The target is a transglycosylase SLT domain-containing protein from Buchnera aphidicola. Its binding site spans helices and loops from both ends of the chain, mixing hydrophobic side chains with lysines and arginines.

Target sequence: MRTWSKIVQKISKKYNVDQRLIKSIICVESSGNQRAVSRSKAIGLMQVKPFGAGKEVYQFQGKIGQPSISDLYDPKINIDIGTAYIYVLQHQYLAGLHNKEILQYATIVSYVNGSSALLKTLSNDRNQAIKKLNKMKKIGFFNHIKKNIQHYKHGNI

Starting minibinder, 92 residues: MSSFRRFRLFIVDDDGEIRIFLTRDDDGRPRVFIFFPDDDFMVNAVKNDDGTATMKVFEDDDIFTIVFPSDNFLENVLRYARLYYRRRLARR

Predicted starting complex, target first:
């Protein structure tokens, strides 16, 4: 995975996002496969949807439109946009969350499931949801996720 | 996606060393994610439909792929993940 590991280092510095968080999301989303495409058209290493996180990143950066599909197969562009979306999550949707460790896990959950899916388990009001997260300890957060996302059976494990 | 993948299942096993998340991929195949806190080491394993399991080990800038029989999937993923992590620690 030598080709894109230097890209992660540069982009980590660009957005001030921890390299391990970027690598964790690459691991979760694509297993390191830059050619990965989901049924819902999430593309590449960080599983960016052109019309979803891709478009949101463009809007955040003052750009028009959305990234092209061919761009998102490029590891440099994919990781840049995916990491910019981490930045959007942490500074917009999760803004005000102070606990560094909870912020990292909340970021992974929000990236994978959507920030609304996480926050609405706590409150219909974003600011109230963030206040509740700030009162949690690590183990309380994990128990909350387990309780409120654990609706599927574990039968095949 | 508009089906069972709206909410990924996350379960944490915290014996002080690792964090384990369980989910399913697009095909509904079971997956295990293992994170070693404060280290650049993580695992993504999937239980394939063909009687095998595929485990990718993310170590620093490297990814290793291991294929093994899918019997006792979770137990064997945990065993291999811990084995490779101990080998990482021993290289110091």
């Amino acid at each position: 995975m030598r080709t894109w590991s230097k890209i992660v280092q540069k982009i980590s510095k660009k957005y001030n996002v921890d390299q391990r968080l970027i690598k964790s999301i690459i691991c979760v989303e694509s297993s390191g496969n830059q050619r990965a495409v989901s049924r819902s058209k999430a593309i590449g290493l960080m599983q960016v949807k052109p019309f979803g996180a891709g478009k949101e990143v463009y809007q955040f950066q003052g750009k028009i439109g959305q990234p092209s599909i061919s761009d998102l197969y490029d590891p440099k562009i994919n990781i840049d946009i995916g990491t910019a979306y981490i930045y959007v999550l942490q500074h917009q949707y999760l803004a005000g969350l102070h606990n560094k460790e909870i912020l990292q896990y909340a970021t992974i959950v929000s990236y994978v499931n959507g920030s609304s899916a996480l926050l609405k388990t706590l409150s219909n009001d974003r600011n109230q949801a963030i206040k509740k997260l700030n009162k949690m300890k690590k183990i309380g957060f994990f128990n909350h996720i387990k309780k409120n996302i654990q609706h599927y059976k574990h039968g095949n494990i | 996606m508009s089906s069972f993948r709206r909410f990924r299942l996350f379960i944490v096993d915290d014996d002080g060393e690792i964090r384990i998340f369980l989910t399913r991929d697009d095909d509904g195949r079971p997956r295990v994610f293992i994170f070693f806190p404060d280290d650049d080491f993580m695992v993504n394993a999937v239980k394939n439909d063909d009687g095998t399991a595929t485990m990718k080990v993310f170590e620093d800038d490297d990814i290793f792929t291991i294929v093994f029989p899918s019997d006792n999937f979770l137990e064997n993923v945990l065993r291999y993940a811990r084995l490779y992590y101990r080998r990482r620690l021993a290289r110091r």

All structures and outcomes here are computed, not measured. Each round mutates the template, meaning the best design so far.

## Round 1: R8L, R19D, P37G

The predicted verdict on R8L, R19D and P37G is beneficial, and this variant becomes the template. On binder strand 2, R19 sits near the target's like-charged K138. Aspartate forms a salt bridge there and hydrogen-bonds to target Y105, keeping the packing against Y105 and F142.

The new loop glycine makes a backbone hydrogen bond to target R20, while R8L, on strand 1, gives up contacts including a salt bridge to target E29. Relieving charge repulsion plausibly helps, but the binder also shifts, and no mutation can claim sole credit.

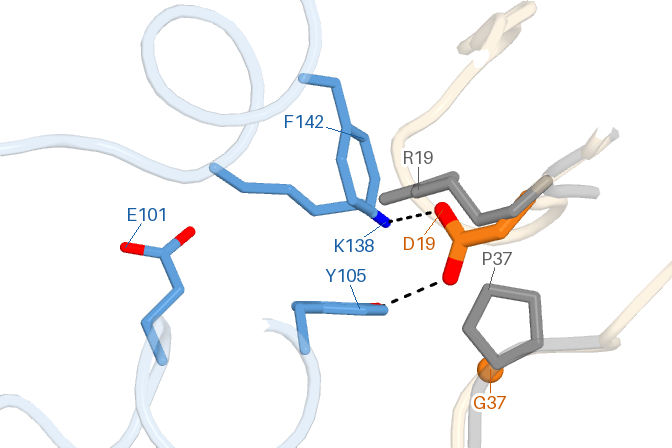
R19D and P37G, with old side chains gray, new ones orange, and target E101, Y105, K138 and F142 blue. Only one of the repeated predictions is pictured each time, with dashes for its possible hydrogen bonds; the text follows the consensus of the predictions, so the two can differ.

## Round 2: F10E, D38Y, D60Q

Should F10E, D38Y and D60Q be adopted, the target is expected to be held far more weakly, so the template stays. On strand 1, F10 rests against target K146, whereas glutamate finds no steady partner despite its complementary charge. In the binder's loops, Y38 gains packing on target R20, position 60 remains marginal, and G16 loses a backbone hydrogen bond to target K138. The losses may outweigh the gain.

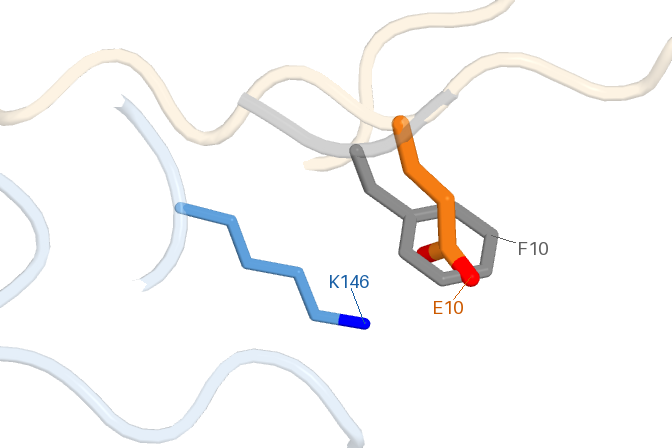
F10E beside target K146.

## Round 3: F7M

The sequence containing F7M is predicted to bind about as tightly as the template, which is kept. Both side chains pack against target V112, suggesting that this loop position accepts a flexible hydrophobic chain as readily as a ring. Binder L8 and R24 also pick up target Y152, without clear benefit.

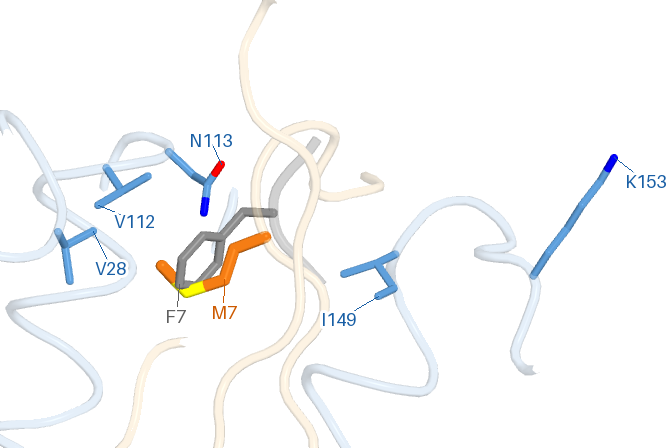
F7M with target V28, V112, N113, I149 and K153.

## Round 4: F4A, D27S, I63Q

For F4A, D27S and I63Q, the computed verdict is strongly detrimental, and all are dropped. In the template, loop residue F4 lies against target N113, loop residue D27 pairs with target R39, and I63 on strand 6 meets target M1 and W4. Removing a ring, a charge and a hydrophobic side chain could each hurt, but the variant cannot be placed reliably enough to inspect.

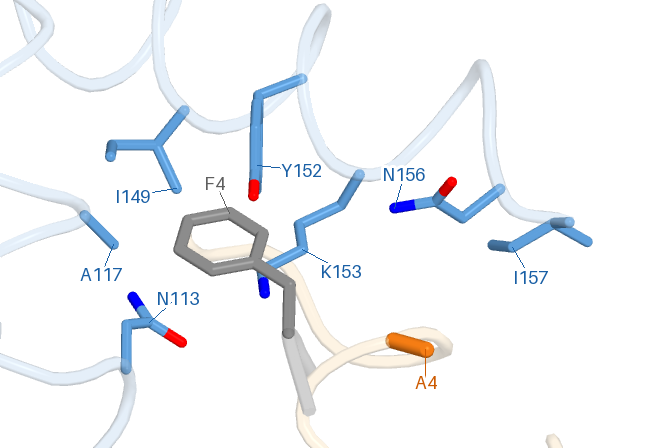
F4A with target residues including N113, A117 and Y152.

## Round 5: D19F, M42F

With D19F and M42F adopted, the modelled grip would be about the same, so neither is carried forward. F19 keeps the packing on target Y105 and F142 but loses aspartate's hydrogen bond and salt bridge. On strand 4, F42 covers target K23, S24 and C27 as methionine does, and adds R20. The binder shifts, and the mutations may be individually neutral or may offset each other.

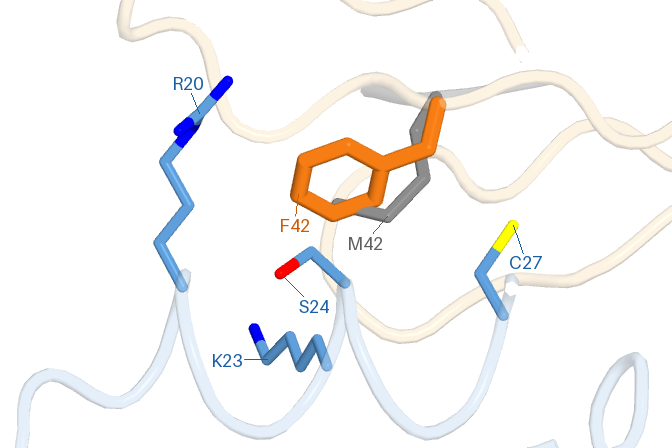
M42F with target R20, K23, S24 and C27.

## Round 6: L9P, P30T

The sequence containing L9P and P30T binds more tightly in the prediction and becomes the template. Position 9, on strand 1, only grazes the target: F142 and K146 as leucine, K146 and Q150 as proline. Position 30, on strand 3, has no steady contact either way.

Elsewhere, binder D19 gains packing on target K138, and binder F35 on target Y105. Proline restricts the backbone, so adding one and removing another may adjust how the strands meet the target.

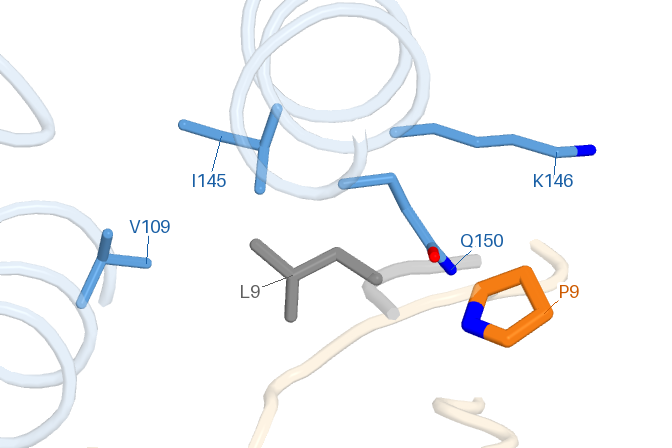
L9P with target V109, I145, K146 and Q150.

## Round 7: T23S

T23S earns a predicted verdict of beneficial and joins the template. Neither threonine nor serine makes lasting target contact from this spot on strand 2. However, binder R5 gains a salt bridge to target E29, binder F7 a backbone hydrogen bond to target N113, and binder D26 packing on target S38. Binder D19 loses its packing on target K138. The benefit looks indirect, perhaps because dropping a methyl group lets the loops settle differently.

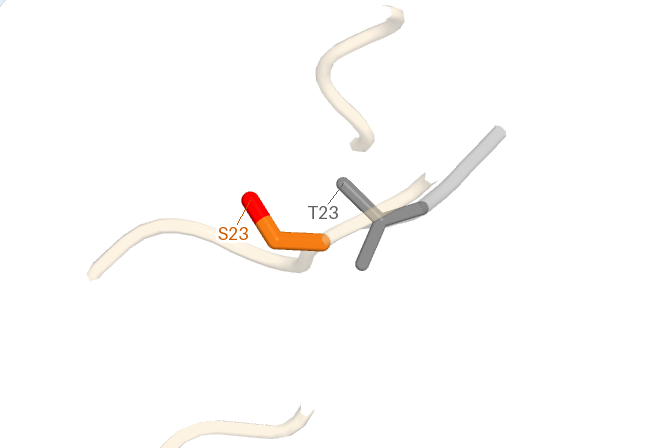
T23S, with no target residue close enough to draw.

## Round 8: R6F

Should R6F be adopted, the target is predicted to be held about equally tightly, and the template keeps arginine. This loop residue only brushes target N113, I149, Y152 and K153, and phenylalanine brushes just N113. Neither appears engaged enough to matter much.

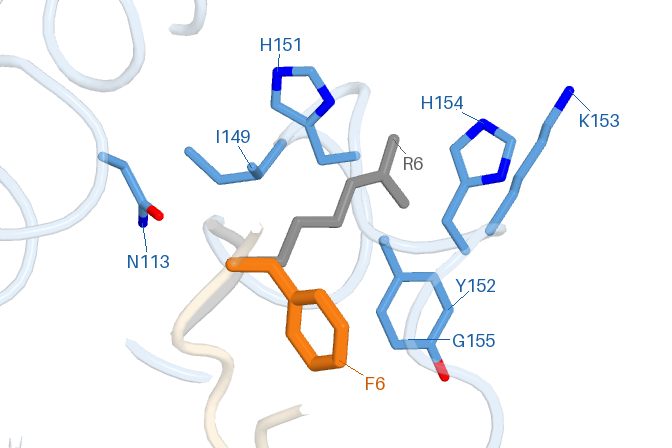
R6F with target residues including N113, I149, Y152 and K153.

## Round 9: L8V, F21N

The sequence containing L8V and F21N is computed to bind far more loosely and is discarded. On strand 1, L8 reaches target I149 and Q150, while the shorter valine merely skims I145. On strand 2, F21 lies against target Y105 and F142, which the small, polar asparagine no longer engages. The binder shifts and loses backbone hydrogen bonds to target R20 and K23. Lost hydrophobic packing is a likely cause, though each mutation's share is unknown.

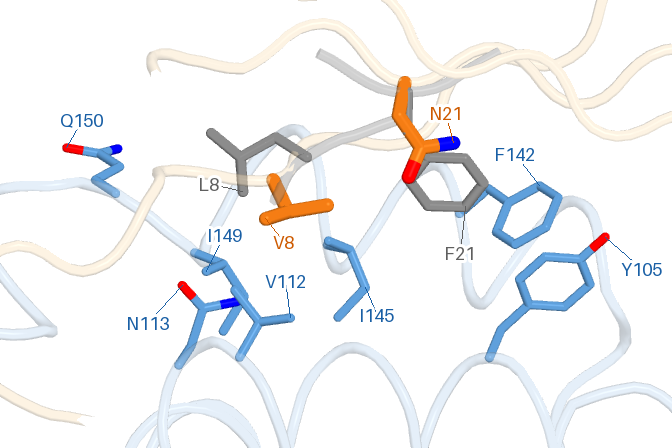
L8V and F21N with target residues including Y105, F142, I145, I149 and Q150.

## Round 10: V43F

The modelled verdict on V43F is strongly detrimental, so valine stays. This strand 4 residue hardly touches target C27, yet the variant has no dependable docked arrangement. The contacts do not explain this, although a bulky ring might disturb the binder's own fold.

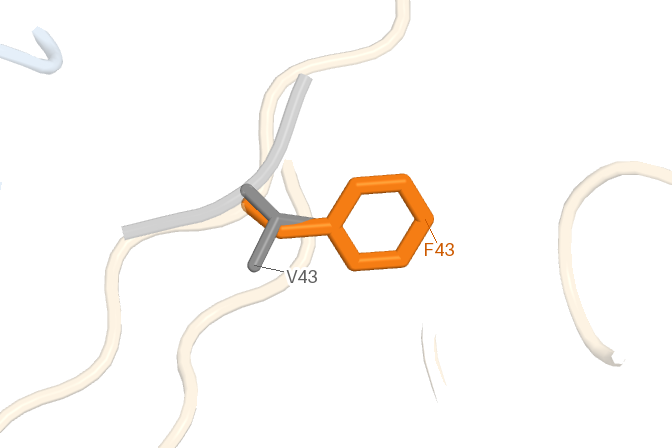
V43F laid onto the template's pose, with no target residue close enough to draw.

## Round 11: F4L, R6V, M42H

Adopting F4L, R6V and M42H would greatly weaken the predicted hold, and the template stands. Loop residues F4 and R6 touch the target only lightly, whereas M42 nestles against target K23, S24 and C27. The more polar histidine is therefore a reasonable suspect, but the complex is too uncertain to show new contacts, and the loop mutations may contribute.

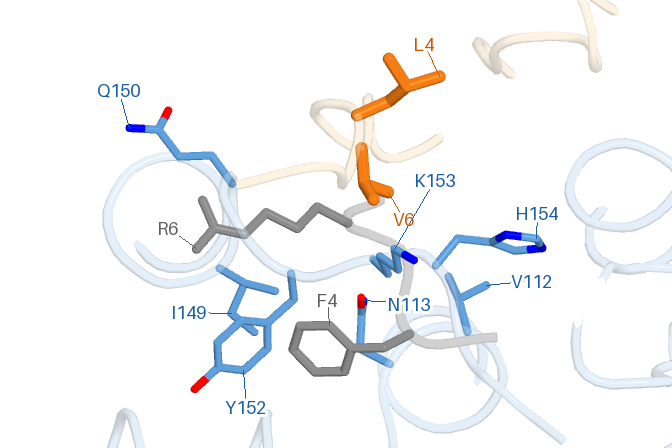
R6V and F4L with target residues including N113, I149, Y152 and K153.

## Round 12: S2T, D60Q, I63A

The sequence containing S2T, D60Q and I63A is expected to bind much more loosely and is set aside. S2T loses only faint loop contacts with target K49 and V112. D60Q loses a backbone hydrogen bond to target K23, and I63A removes most of a side chain that packs on target R2 and W4. The binder also shifts. Both the D60Q loop and position 63 could matter, as rounds 2 and 4 also suggest, but neither is tested alone.

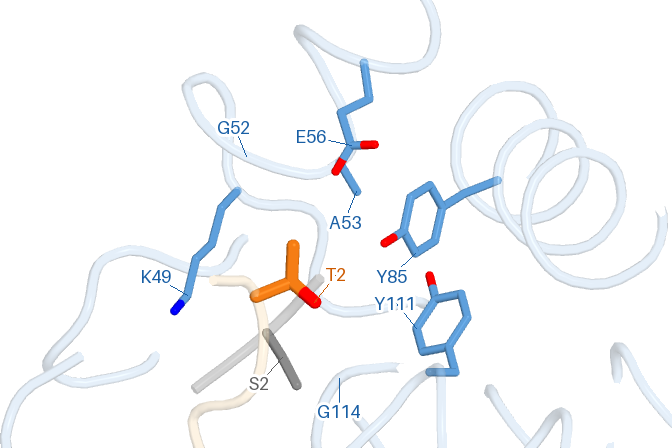
S2T, with the old binder laid onto the new pose, near target residues including K49, Y111 and G114.

## Round 13: S3F, F4Y, F33Y

The prediction rates S3F, F4Y and F33Y as strongly detrimental, leaving the template unchanged. On strand 3, Y33 retains the packing on target C27 and V28 and adds a hydrogen bond to the V28 backbone. But loop positions 3 and 4 lose their light contacts, and binder F7, P9 and D26 lose interactions with target N113, I145 and S38, respectively. The new bond apparently cannot offset these wider changes.

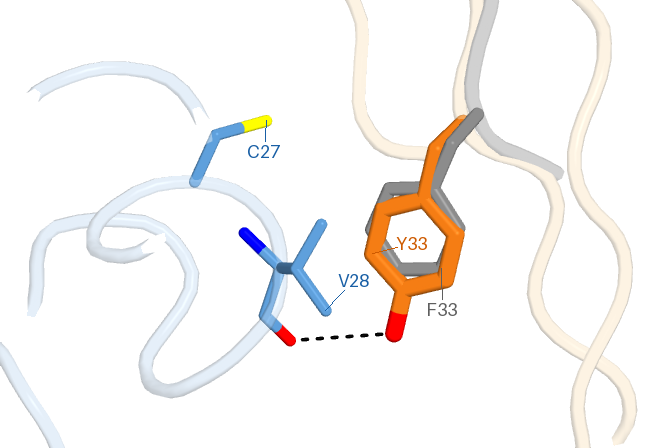
F33Y with target C27 and V28.

## Round 14: D61S

Should D61S be adopted, the target is predicted to be held far more weakly, so aspartate stays. From its loop, D61 forms a salt bridge with target K23, packs on S5 and makes a backbone hydrogen bond to R2. Serine, shorter and neutral, keeps only glancing contact with R2 and S5.

The binder shifts, and its F7 loses contacts with target V112 and N113. A new salt bridge from binder D39 to target R20 does not compensate, suggesting that D61 helps anchor the whole arrangement.

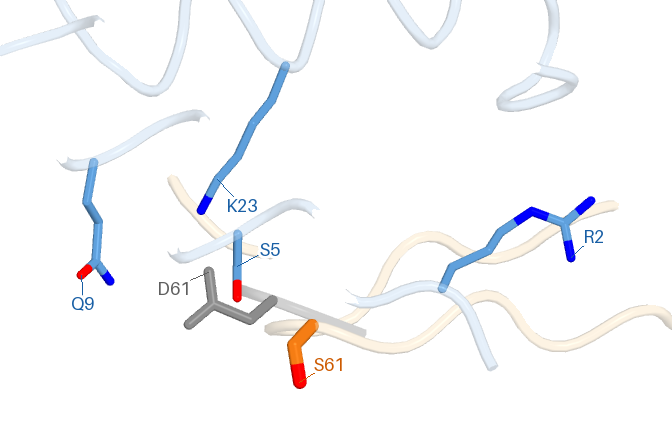
D61S with target R2, S5, Q9 and K23.

## Round 15: M42K

The sequence containing M42K binds far more loosely in the prediction and is not kept. Methionine packs against target K23, S24 and C27, while the lysine variant yields no trustworthy placement. A positive charge beside target K23 and near R20 probably brings repulsion and is costly to bury. A preference for nonpolar side chains would also fit the phenylalanine and histidine variants.

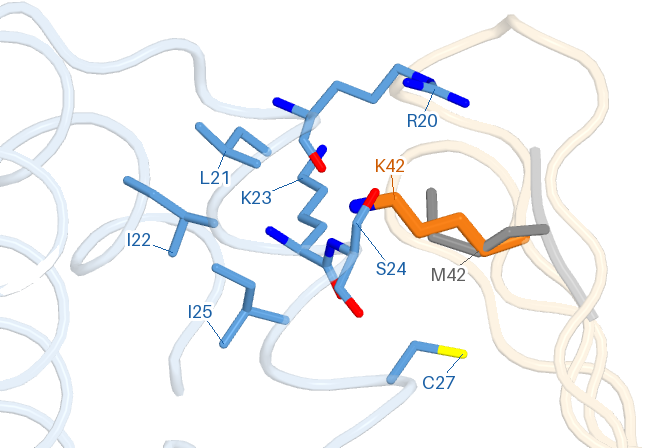
M42K laid onto the template's pose, with target residues including R20, K23, S24 and C27.

## What the target wants

The best design is the template from round 7, carrying R8L, L9P, R19D, T23S, P30T and P37G. It is predicted to bind far better than the start, with a confidently modelled interface.

Final sequence: MSSFRRFLPFIVDDDGEIDIFLSRDDDGRTRVFIFFGDDDFMVNAVKNDDGTATMKVFEDDDIFTIVFPSDNFLENVLRYARLYYRRRLARR

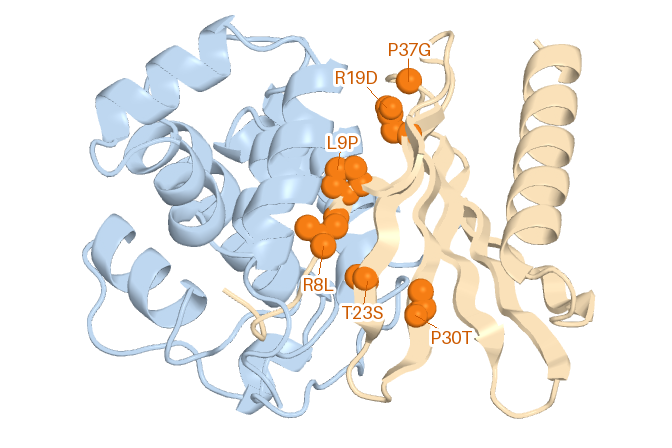
The final complex, with the target pale blue, the binder pale orange and side chains that differ from the start as orange spheres.

The predictions favor hydrophobic side chains on the strands facing the target's helices. Binder F33, M42 and F58 gather around target C27, with position 42 apparently accepting phenylalanine too. Binder F21 covers target Y105 and F142, binder L8 meets target I149, and binder I63 meets target W4, though the case for keeping their bulk comes from combined mutations. At binder loop position 7, phenylalanine or methionine suits target V112.

Around this packing, the predictions favor acidic residues opposite the target's positive charges. Binder D61 against target K23 has the clearest support. Binder D40, D27 and D19 pair with target K23, R39 and K138, respectively, although at position 19 avoiding a positive charge may matter more than making a salt bridge.

The predictions disfavor lysine at binder position 42, phenylalanine at 43 and serine at 61, along with combinations that shrink the packing residues or make them polar. They also favor keeping S23 and the P9 and T30 pair, a reminder that positions with little direct contact can shape an interface.